# Fitting a nanobody to the surface of MsrA

How does a binder grip a surface where small side chains lie among aromatic rings and long, positively charged ones? It has to cover the nonpolar atoms closely while leaving the charges and backbone groups with partners, whether protein or water. This is the problem posed by a patch of loop, strand and helix on peptide methionine sulfoxide reductase MsrA from Hymenobacter.

Target sequence: MRFVFLAFCQRRVLAGLLLGSLLLPAPLHAQSDRSTAGPAPTDTRGLAVATFGGGCFWSFEEIFEELRGVQAVVAGYSGGKVRNPSYEEVCSATTGHAESVQVYYDPRQLSYQTLLEVFLLGAHDPTTRNRQGPDAGPQYRSVAFYRTPQERQLIEAAIRRVDASHHYSSPVVTQVAAFTAFWPAESYHQGYYRLHPENPYLRHVSQPKVEKFRKAFPDRLKATAVL

Starting nanobody (VHH): EVQLVESGGGVVQPGRSLRLSCAASGFSLDDYVMHWVRQAPGKGLEWIGWINIIGELLYNPSLKSLVTISRDDSTNTLYLQMNSLRAEDTAIYYCARTDPDSESNFFDYWGKGTLVTVSS

Backbone model:
């Protein structure tokens, strides 16, 4: 289990570097990027925030970035007990963390209920336990993190509505978890989808997910996403 | 073994400020999301806000301008500063700890509460 997860995570990063003719400057040596925060917004006044996991955060980040009303998306880790984890620690599947995104949005343009609909119906497959497509392990689980009792109720209601609609052939298995903290991923993970268009994982795994989201929610896309 | 003990309540005049304390024992405050909640006479519970394990704050929007949550890790004490108190702020004030593992409960431990009465 651990060897397979570690090898799978490394293949995503290594495949991108090899195809981009990039040398991995220090993927496994002593230098850690743990102190580097992602591009969180500097002014969050008037913004709401939500945190979700649903598989590889490269495609997940892009999907939410394309949603109208979203001001910023940060890729990172949440749900585990290890503080300030590295990508490699999370890849070991021993930290309890999920690859996650933290979504900063304008609640006047985008309701939490609509964000939940996008999460469950457009952003990932919420019916696979501890897996998302080719990515297996608890770090790729479907999870919605609630910050308040009201958010918990709204998540549970959204799950019930999706199950009742029979949109999926299997039940939603999304973990409904209390939010404790969000740990931004290393800076090179931020915006990865847009920065590495030649990466074969992005072209064959991530791009179809992003295109499926665009088809499911065409009226909710940012103008830049159509381009 | 886990205990939360609120203190600092009492009778205060309208317009005054009050700081409540919550002494925690049996765990470290910075390992859990900690909350303040209140219950006015004859009403349900009203969530005030939380401080998370990295010191981020979230407040009930209706109370945001009136309250400040803080934490002193050296004394393992959670604080609620309340300003410009009004009669409608009369309530029992509780601190509570998030249960990160429960499927059914948002909080796993509560204090017994401390009564604040805002009266002239």
């Amino acid at each position: 289990m651990r060897f397979v997860f570690l090898a799978f995570c490394q293949r995503r990063v290594l495949a991108g570097l090899l195809l981009g003719s990039l040398l991995l400057p220090a993927p496994l040596h002593a230098q850690s990027d743990r102190s580097t925060a992602g591009p969180a917004p500097t002014d969050t006044r008037g913004l709401a925030v939500a945190t979700f996991g649903g598989g590889c955060f490269w495609s997940f980040e892009e999907i939410f970035e394309e949603l109208r009303g979203v001001q910023a998306v940060v890729a990172g880790y949440s749900g585990g007990k290890v503080r300030n984890p590295s990508y490699e620690e999370v890849c070991s599947a021993t930290t309890g963390h999920a690859e996650s995104v933290q979504v900063y949005y304008d609640p006047r343009q985008l309701s939490y209920q609509t964000l939940l609909e996008v999460f469950l119906l457009g952003a990932h497959d919420p019916t696979t336990r501890n897996r998302q497509g080719p990515d297996a392990g608890p770090q790729y689980r479907s999870v919605a993190f609630y910050r308040t009792p009201q958010e918990r109720q709204l998540i549970e209601a959204a799950i019930r509505r999706v199950d009742a609609s029979h949109h999926y052939s299997s039940p939603v298995v999304t973990q409904v978890a209390a939010f404790t903290a969000f740990w931004p991923a290393e800076s090179y993970h931020q915006g990865y989808y847009r920065l590495h268009p030649e990466n074969p994982y992005l072209r064959h795994v991530s791009q179809p997910k992003v295109e499926k989201f665009r088809k499911a929610f065409p009226d909710r896309l940012k103008a830049t996403a159509v381009l | 073994e886990v205990q939360l003990v609120e203190s600092g309540g009492g009778v205060v005049q309208p317009g005054r400020s009050l700081r409540l304390s919550c002494a925690a024992s049996g765990f470290s405050l910075d390992d859990y999301v900690m909350h303040w909640v209140r219950q006015a006479p004859g009403k349900g519970l009203e969530w005030i806000g939380w401080i998370n394990i990295i010191g981020e704050l979230l407040y009930n929007p209706s109370l945001k301008s009136l309250v400040t949550i803080s934490r002193d890790d050296s004394t393992n004490t959670l604080y609620l500063q309340m300003n410009s108190l009004r009669a409608e702020d009369t309530a029992i004030y509780y601190c509570a700890r998030t249960d990160p593992d429960s499927e059914s409960n948002f909080f796993d431990y509560w204090g017994k509460g401390t009564l604040v009465t805002v009266s002239s």

Residues are numbered sequentially along each chain, without an antibody scheme. All structures here are predicted, and the verdicts on binding are computed from them rather than measured. Each variant is made from, and compared with, the parent sequence, meaning the best design so far. Its swaps carry forward only if it improves on that parent.

## The surface around target Y146 and T180

Problem: What happens with F106Q, in the binder's CDR3?

Solution: It is expected to hurt badly. F106 rests against target Y146, T148 and P149, whereas the variant has no reliable bound arrangement. Flexible, polar glutamine is probably a poor substitute for a broad ring on this patch.

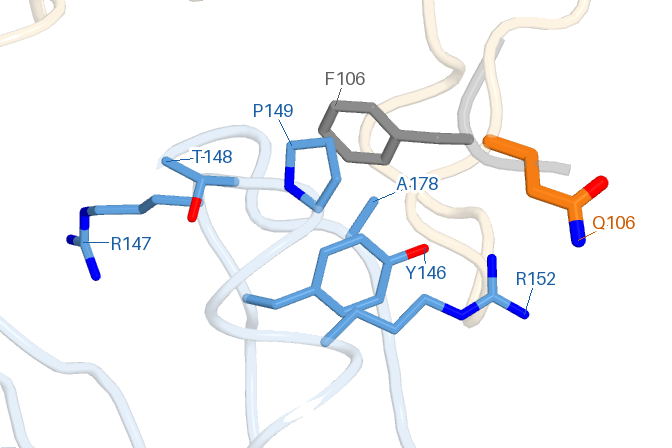
F106Q is overlaid on the parent's pose near target Y146, T148 and P149, with the old side chain gray, the new one orange and target residues blue. Throughout, dashed lines are the polar contacts of just the one model drawn; only those that persist from model to model count as bonds in the text.

Problem: How does the binder respond to V33I, in CDR1?

Solution: This small swap is expected to hurt a great deal. V33 sits against target T180, and with isoleucine the binder cannot be placed with confidence. The fit may leave no room for another carbon.

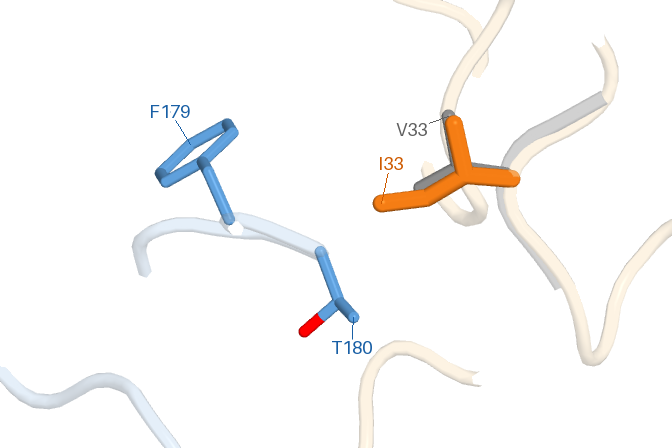
V33I is overlaid on the parent's pose beside target F179 and T180.

Problem: What does I53P do in CDR2?

Solution: Proline is expected to hurt severely. I53 leans on target A181 while its backbone hydrogen-bonds to target R83, and the variant yields no convincing complex. Proline restricts the backbone and removes its amide hydrogen, so it may distort the loop.

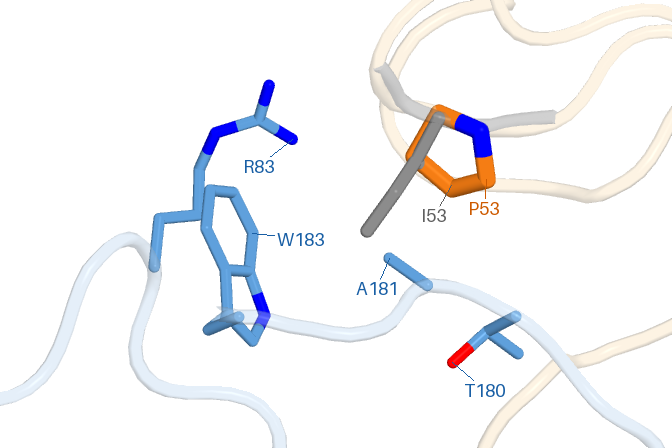
I53P is shown on the parent's pose with target R83, T180, A181 and W183.

Problem: Staying in CDR2, how does N52S fare?

Solution: It is expected to hurt greatly. N52 hydrogen-bonds to the backbone of target T180, but with serine the binder's position becomes uncertain. Serine is also polar, yet it may be too short to make the same bond.

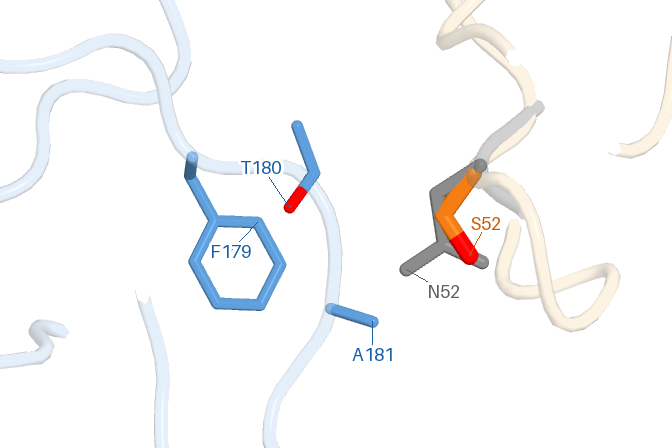
N52S is laid onto the parent's pose near target F179, T180 and A181.

## CDR3 and the neighbouring loops

Problem: What follows from P100V+E103L, both in CDR3?

Solution: The pair is expected to help, and it enters the parent sequence. P100 only grazes target A178 and T180, and V100 still just brushes T180. The clearer change is at binder position 103, where glutamate's faint contact with target R152 gives way to a hydrogen bond from leucine's backbone.

An acid near an arginine does not guarantee a salt bridge. Since the new bond uses the backbone, a shift in loop shape is a plausible cause, although neither swap can be credited alone.

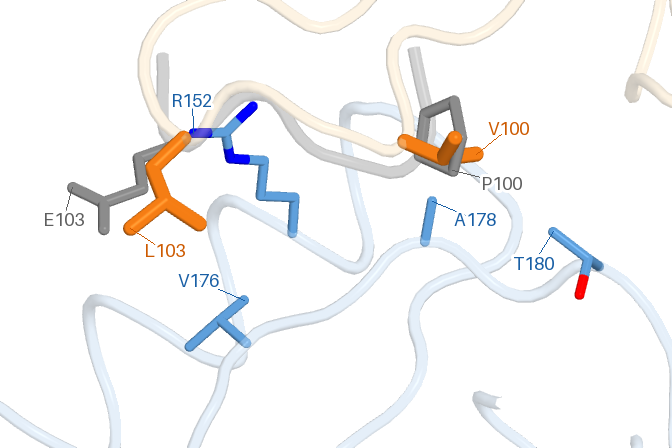
P100V+E103L is shown with target R152, V176, A178 and T180.

Problem: How does V33Y+E56I, spanning CDR1 and CDR2, compare?

Solution: Together these swaps are expected to hurt badly. In the parent, V33 meets target T180 and E56 skims target F179, while the variant has no dependable placement. Crowding by tyrosine would agree with the V33I result, but E56I may also contribute.

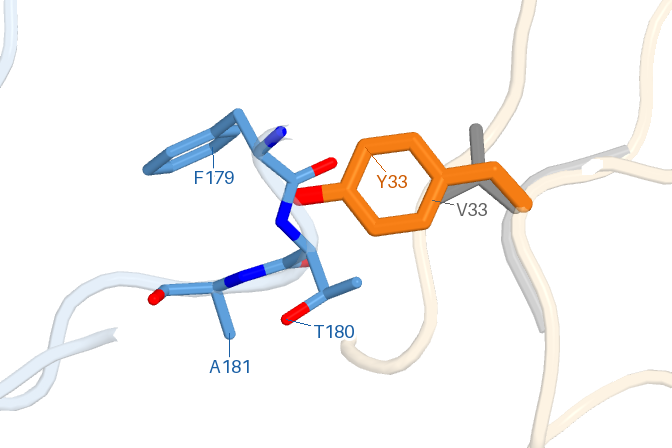
V33Y is overlaid on the parent's pose beside target F179, T180 and A181.

Problem: What is the effect of T98M, near the start of CDR3?

Solution: In this parent, it is expected to hurt severely. T98 makes only glancing contact with target A178, and the methionine variant gives no trustworthy complex. The longer side chain may lack room among its present neighbours.

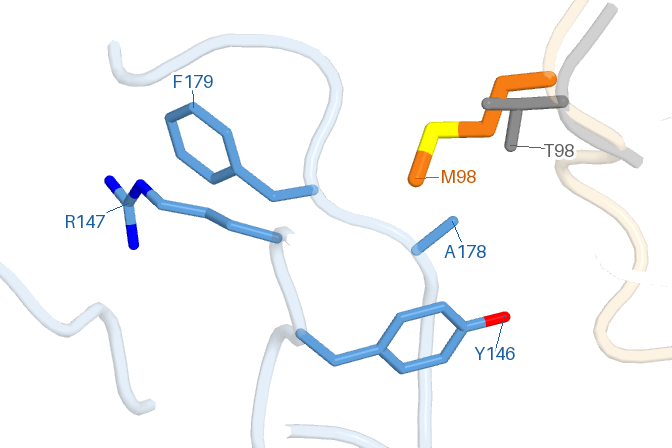
T98M is shown near target Y146, R147, A178 and F179.

## CDR2 beside target R147

Problem: What comes of L58I, which exchanges one isomer for another?

Solution: The swap is expected to hurt greatly. Binder L58 lies against target R147, and with isoleucine no clear binding mode emerges. Arginine has a nonpolar stem that leucine can cover, and moving the branch closer to the backbone may spoil that fit.

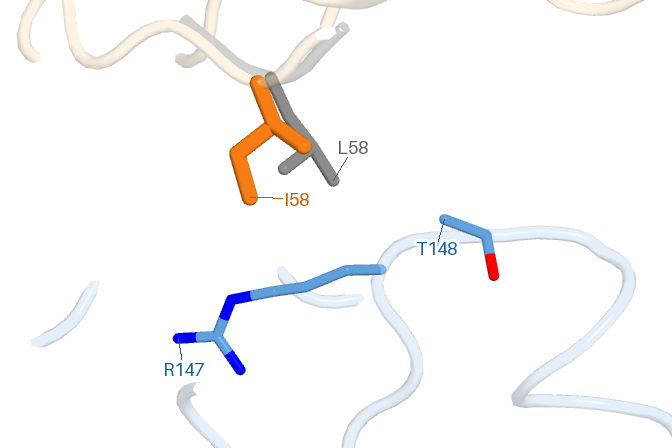
L58I is shown beside target R147 and T148.

Problem: How does the binder take W50R?

Solution: Arginine is expected to hurt badly. W50 hydrogen-bonds to the backbone of target R147 and presses against both R147 and F179. The variant cannot be positioned reliably, perhaps because it brings a positive charge close to the target's arginine.

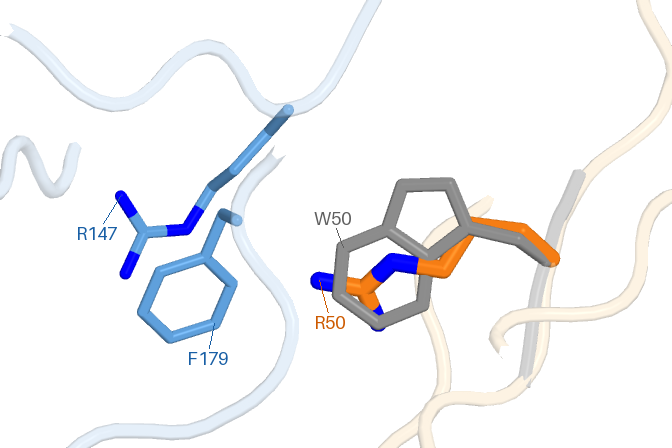
W50R is laid onto the parent's pose with target R147 and F179.

Problem: What about W50E+I53T, both in CDR2?

Solution: This combination is also expected to hurt a great deal. The parent covers target R147 and F179 with W50, and target A181 with I53, while the variant finds no credible fit. Both swaps make nonpolar contact points more polar, and their effects cannot be separated. Offering R147 an opposite charge is not enough in this pairing.

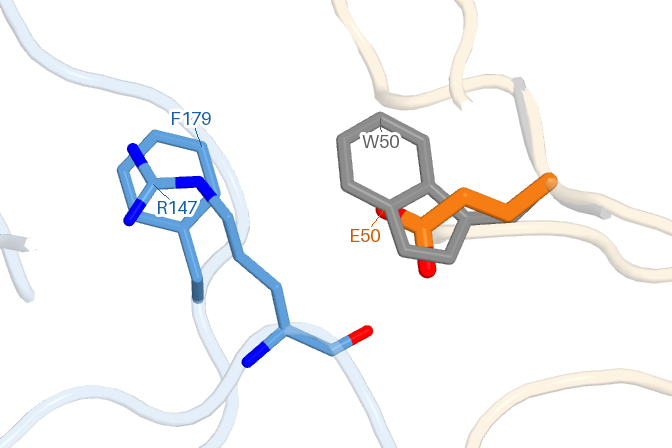
W50E is overlaid on the parent's pose near target R147 and F179.

Problem: How does the binder take W50V?

Solution: Valine is expected to help, and this variant becomes the parent sequence. V50 keeps only a light touch on target R147, giving up tryptophan's hydrogen bond and packing. The bonds from binder N52 to the target T180 backbone and from the binder I53 backbone to target R83 also disappear, while framework W47 gains contact with target P149.

These contacts do not readily explain the gain. Possibly a compact, uncharged side chain lets the surfaces settle together differently.

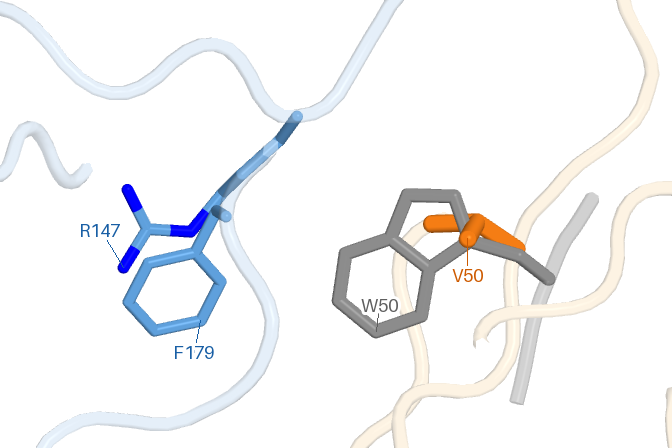
W50V is shown beside target R147 and F179.

## The base of CDR3 and the edge at target R83

Problem: What does D99Y do in CDR3?

Solution: It is expected to hurt severely. D99 has no consistent contact with the target, yet replacing it leaves the complex poorly defined. No lost contact accounts for this. Aspartate may support the loop's shape, or tyrosine may be too bulky.

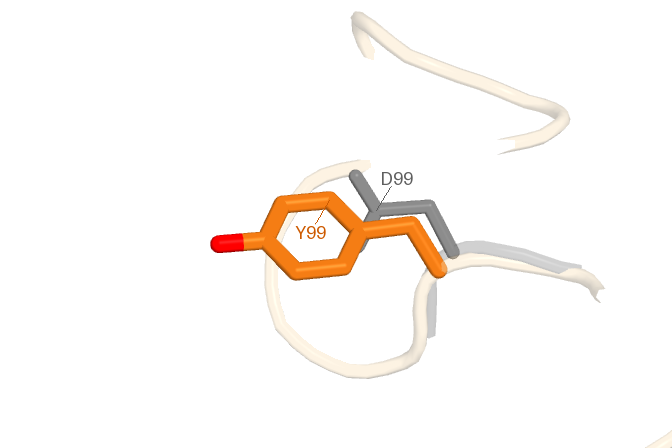
D99Y is laid onto the parent's pose, with no target residue near enough to draw.

Problem: How does D31I+V50L, in CDR1 and CDR2, fare?

Solution: The pair is expected to hurt greatly. In the parent, D31 forms a salt bridge with target R83 and V50 brushes target R147, but the variant's placement is unreliable. Isoleucine removes the charge and leucine alters the shape beside R147, so either or both could be responsible.

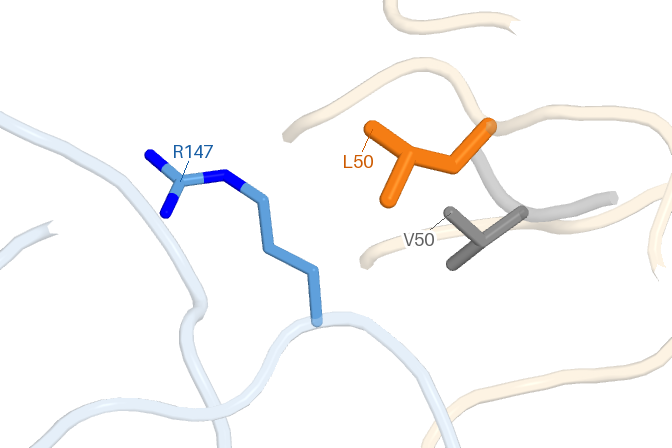
V50L is shown next to target R147.

Problem: What is the effect of T98M in the current parent sequence?

Solution: Here it is expected to help, and it is kept. Where T98 merely grazes target A178, M98 nestles against Y146 and A178. Binder V100 also gains firmer contact with target A178 and T180.

The only difference from the earlier T98M variant is valine in place of tryptophan at binder position 50. Removing the large ring may make room for methionine's flexible, nonpolar chain. A swap's value can thus reverse when another position changes.

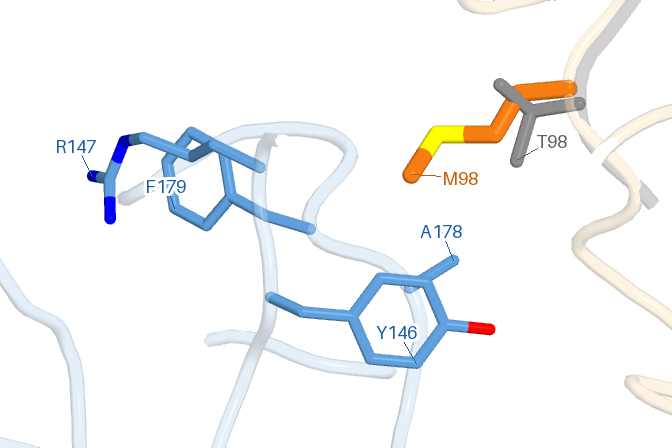
T98M is shown among target Y146, R147, A178 and F179.

Problem: What follows from D31E, in CDR1?

Solution: It is expected to make little difference, so the parent keeps D31. The salt bridge to target R83 fades to a marginal contact with the longer glutamate. This suggests that the bridge itself is not essential, at least while the position stays acidic.

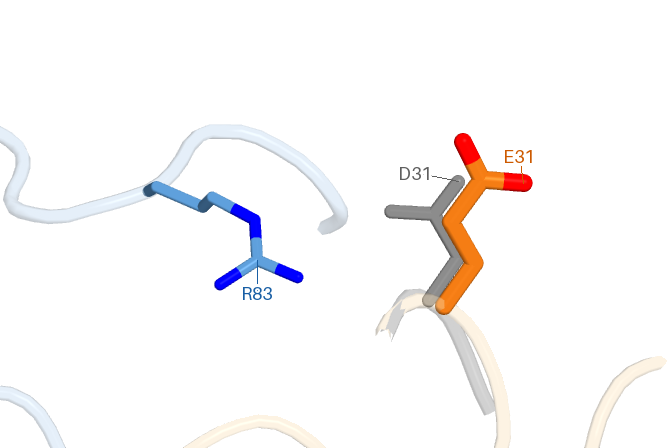
D31E is shown beside target R83.

## The whole interface

The best design carries W50V+T98M+P100V+E103L and is predicted to bind far better than the starting nanobody, with a confidently modelled interface.

Final sequence: EVQLVESGGGVVQPGRSLRLSCAASGFSLDDYVMHWVRQAPGKGLEWIGVINIIGELLYNPSLKSLVTISRDDSTNTLYLQMNSLRAEDTAIYYCARMDVDSLSNFFDYWGKGTLVTVSS

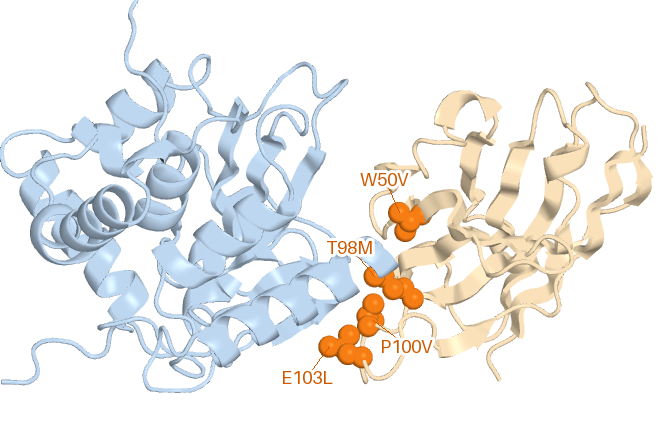
The final complex shows the target in pale blue and the binder in pale orange, with side chains that differ from the start as orange spheres.

The predictions favor a closely fitted nonpolar centre. Binder F106, W47 and M98 together cover target Y146, T148 and P149, while binder L58 lies along target R147. Binder V33, I53, I54 and V100 spread over target A178, T180, A181 and W183, with a backbone hydrogen bond joining I53 to T180. Polar groups meet the surrounding positive charges: binder D31 and D101 form salt bridges with target R83 and K81, respectively. The backbone of binder D30 also bonds to target R83, and those of binder L103 and N105 bond to target R152.

For this site, the predictions favor keeping an aromatic ring at binder position 106, valine at 33, isoleucine at 53 and leucine at 58, along with N52 and D99. They prefer V100 and L103 as a pair, and methionine at 98 when compact valine occupies 50, while either acid serves at 31. They argue against extra bulk at 33, proline at 53, arginine at 50, and M98 combined with W50.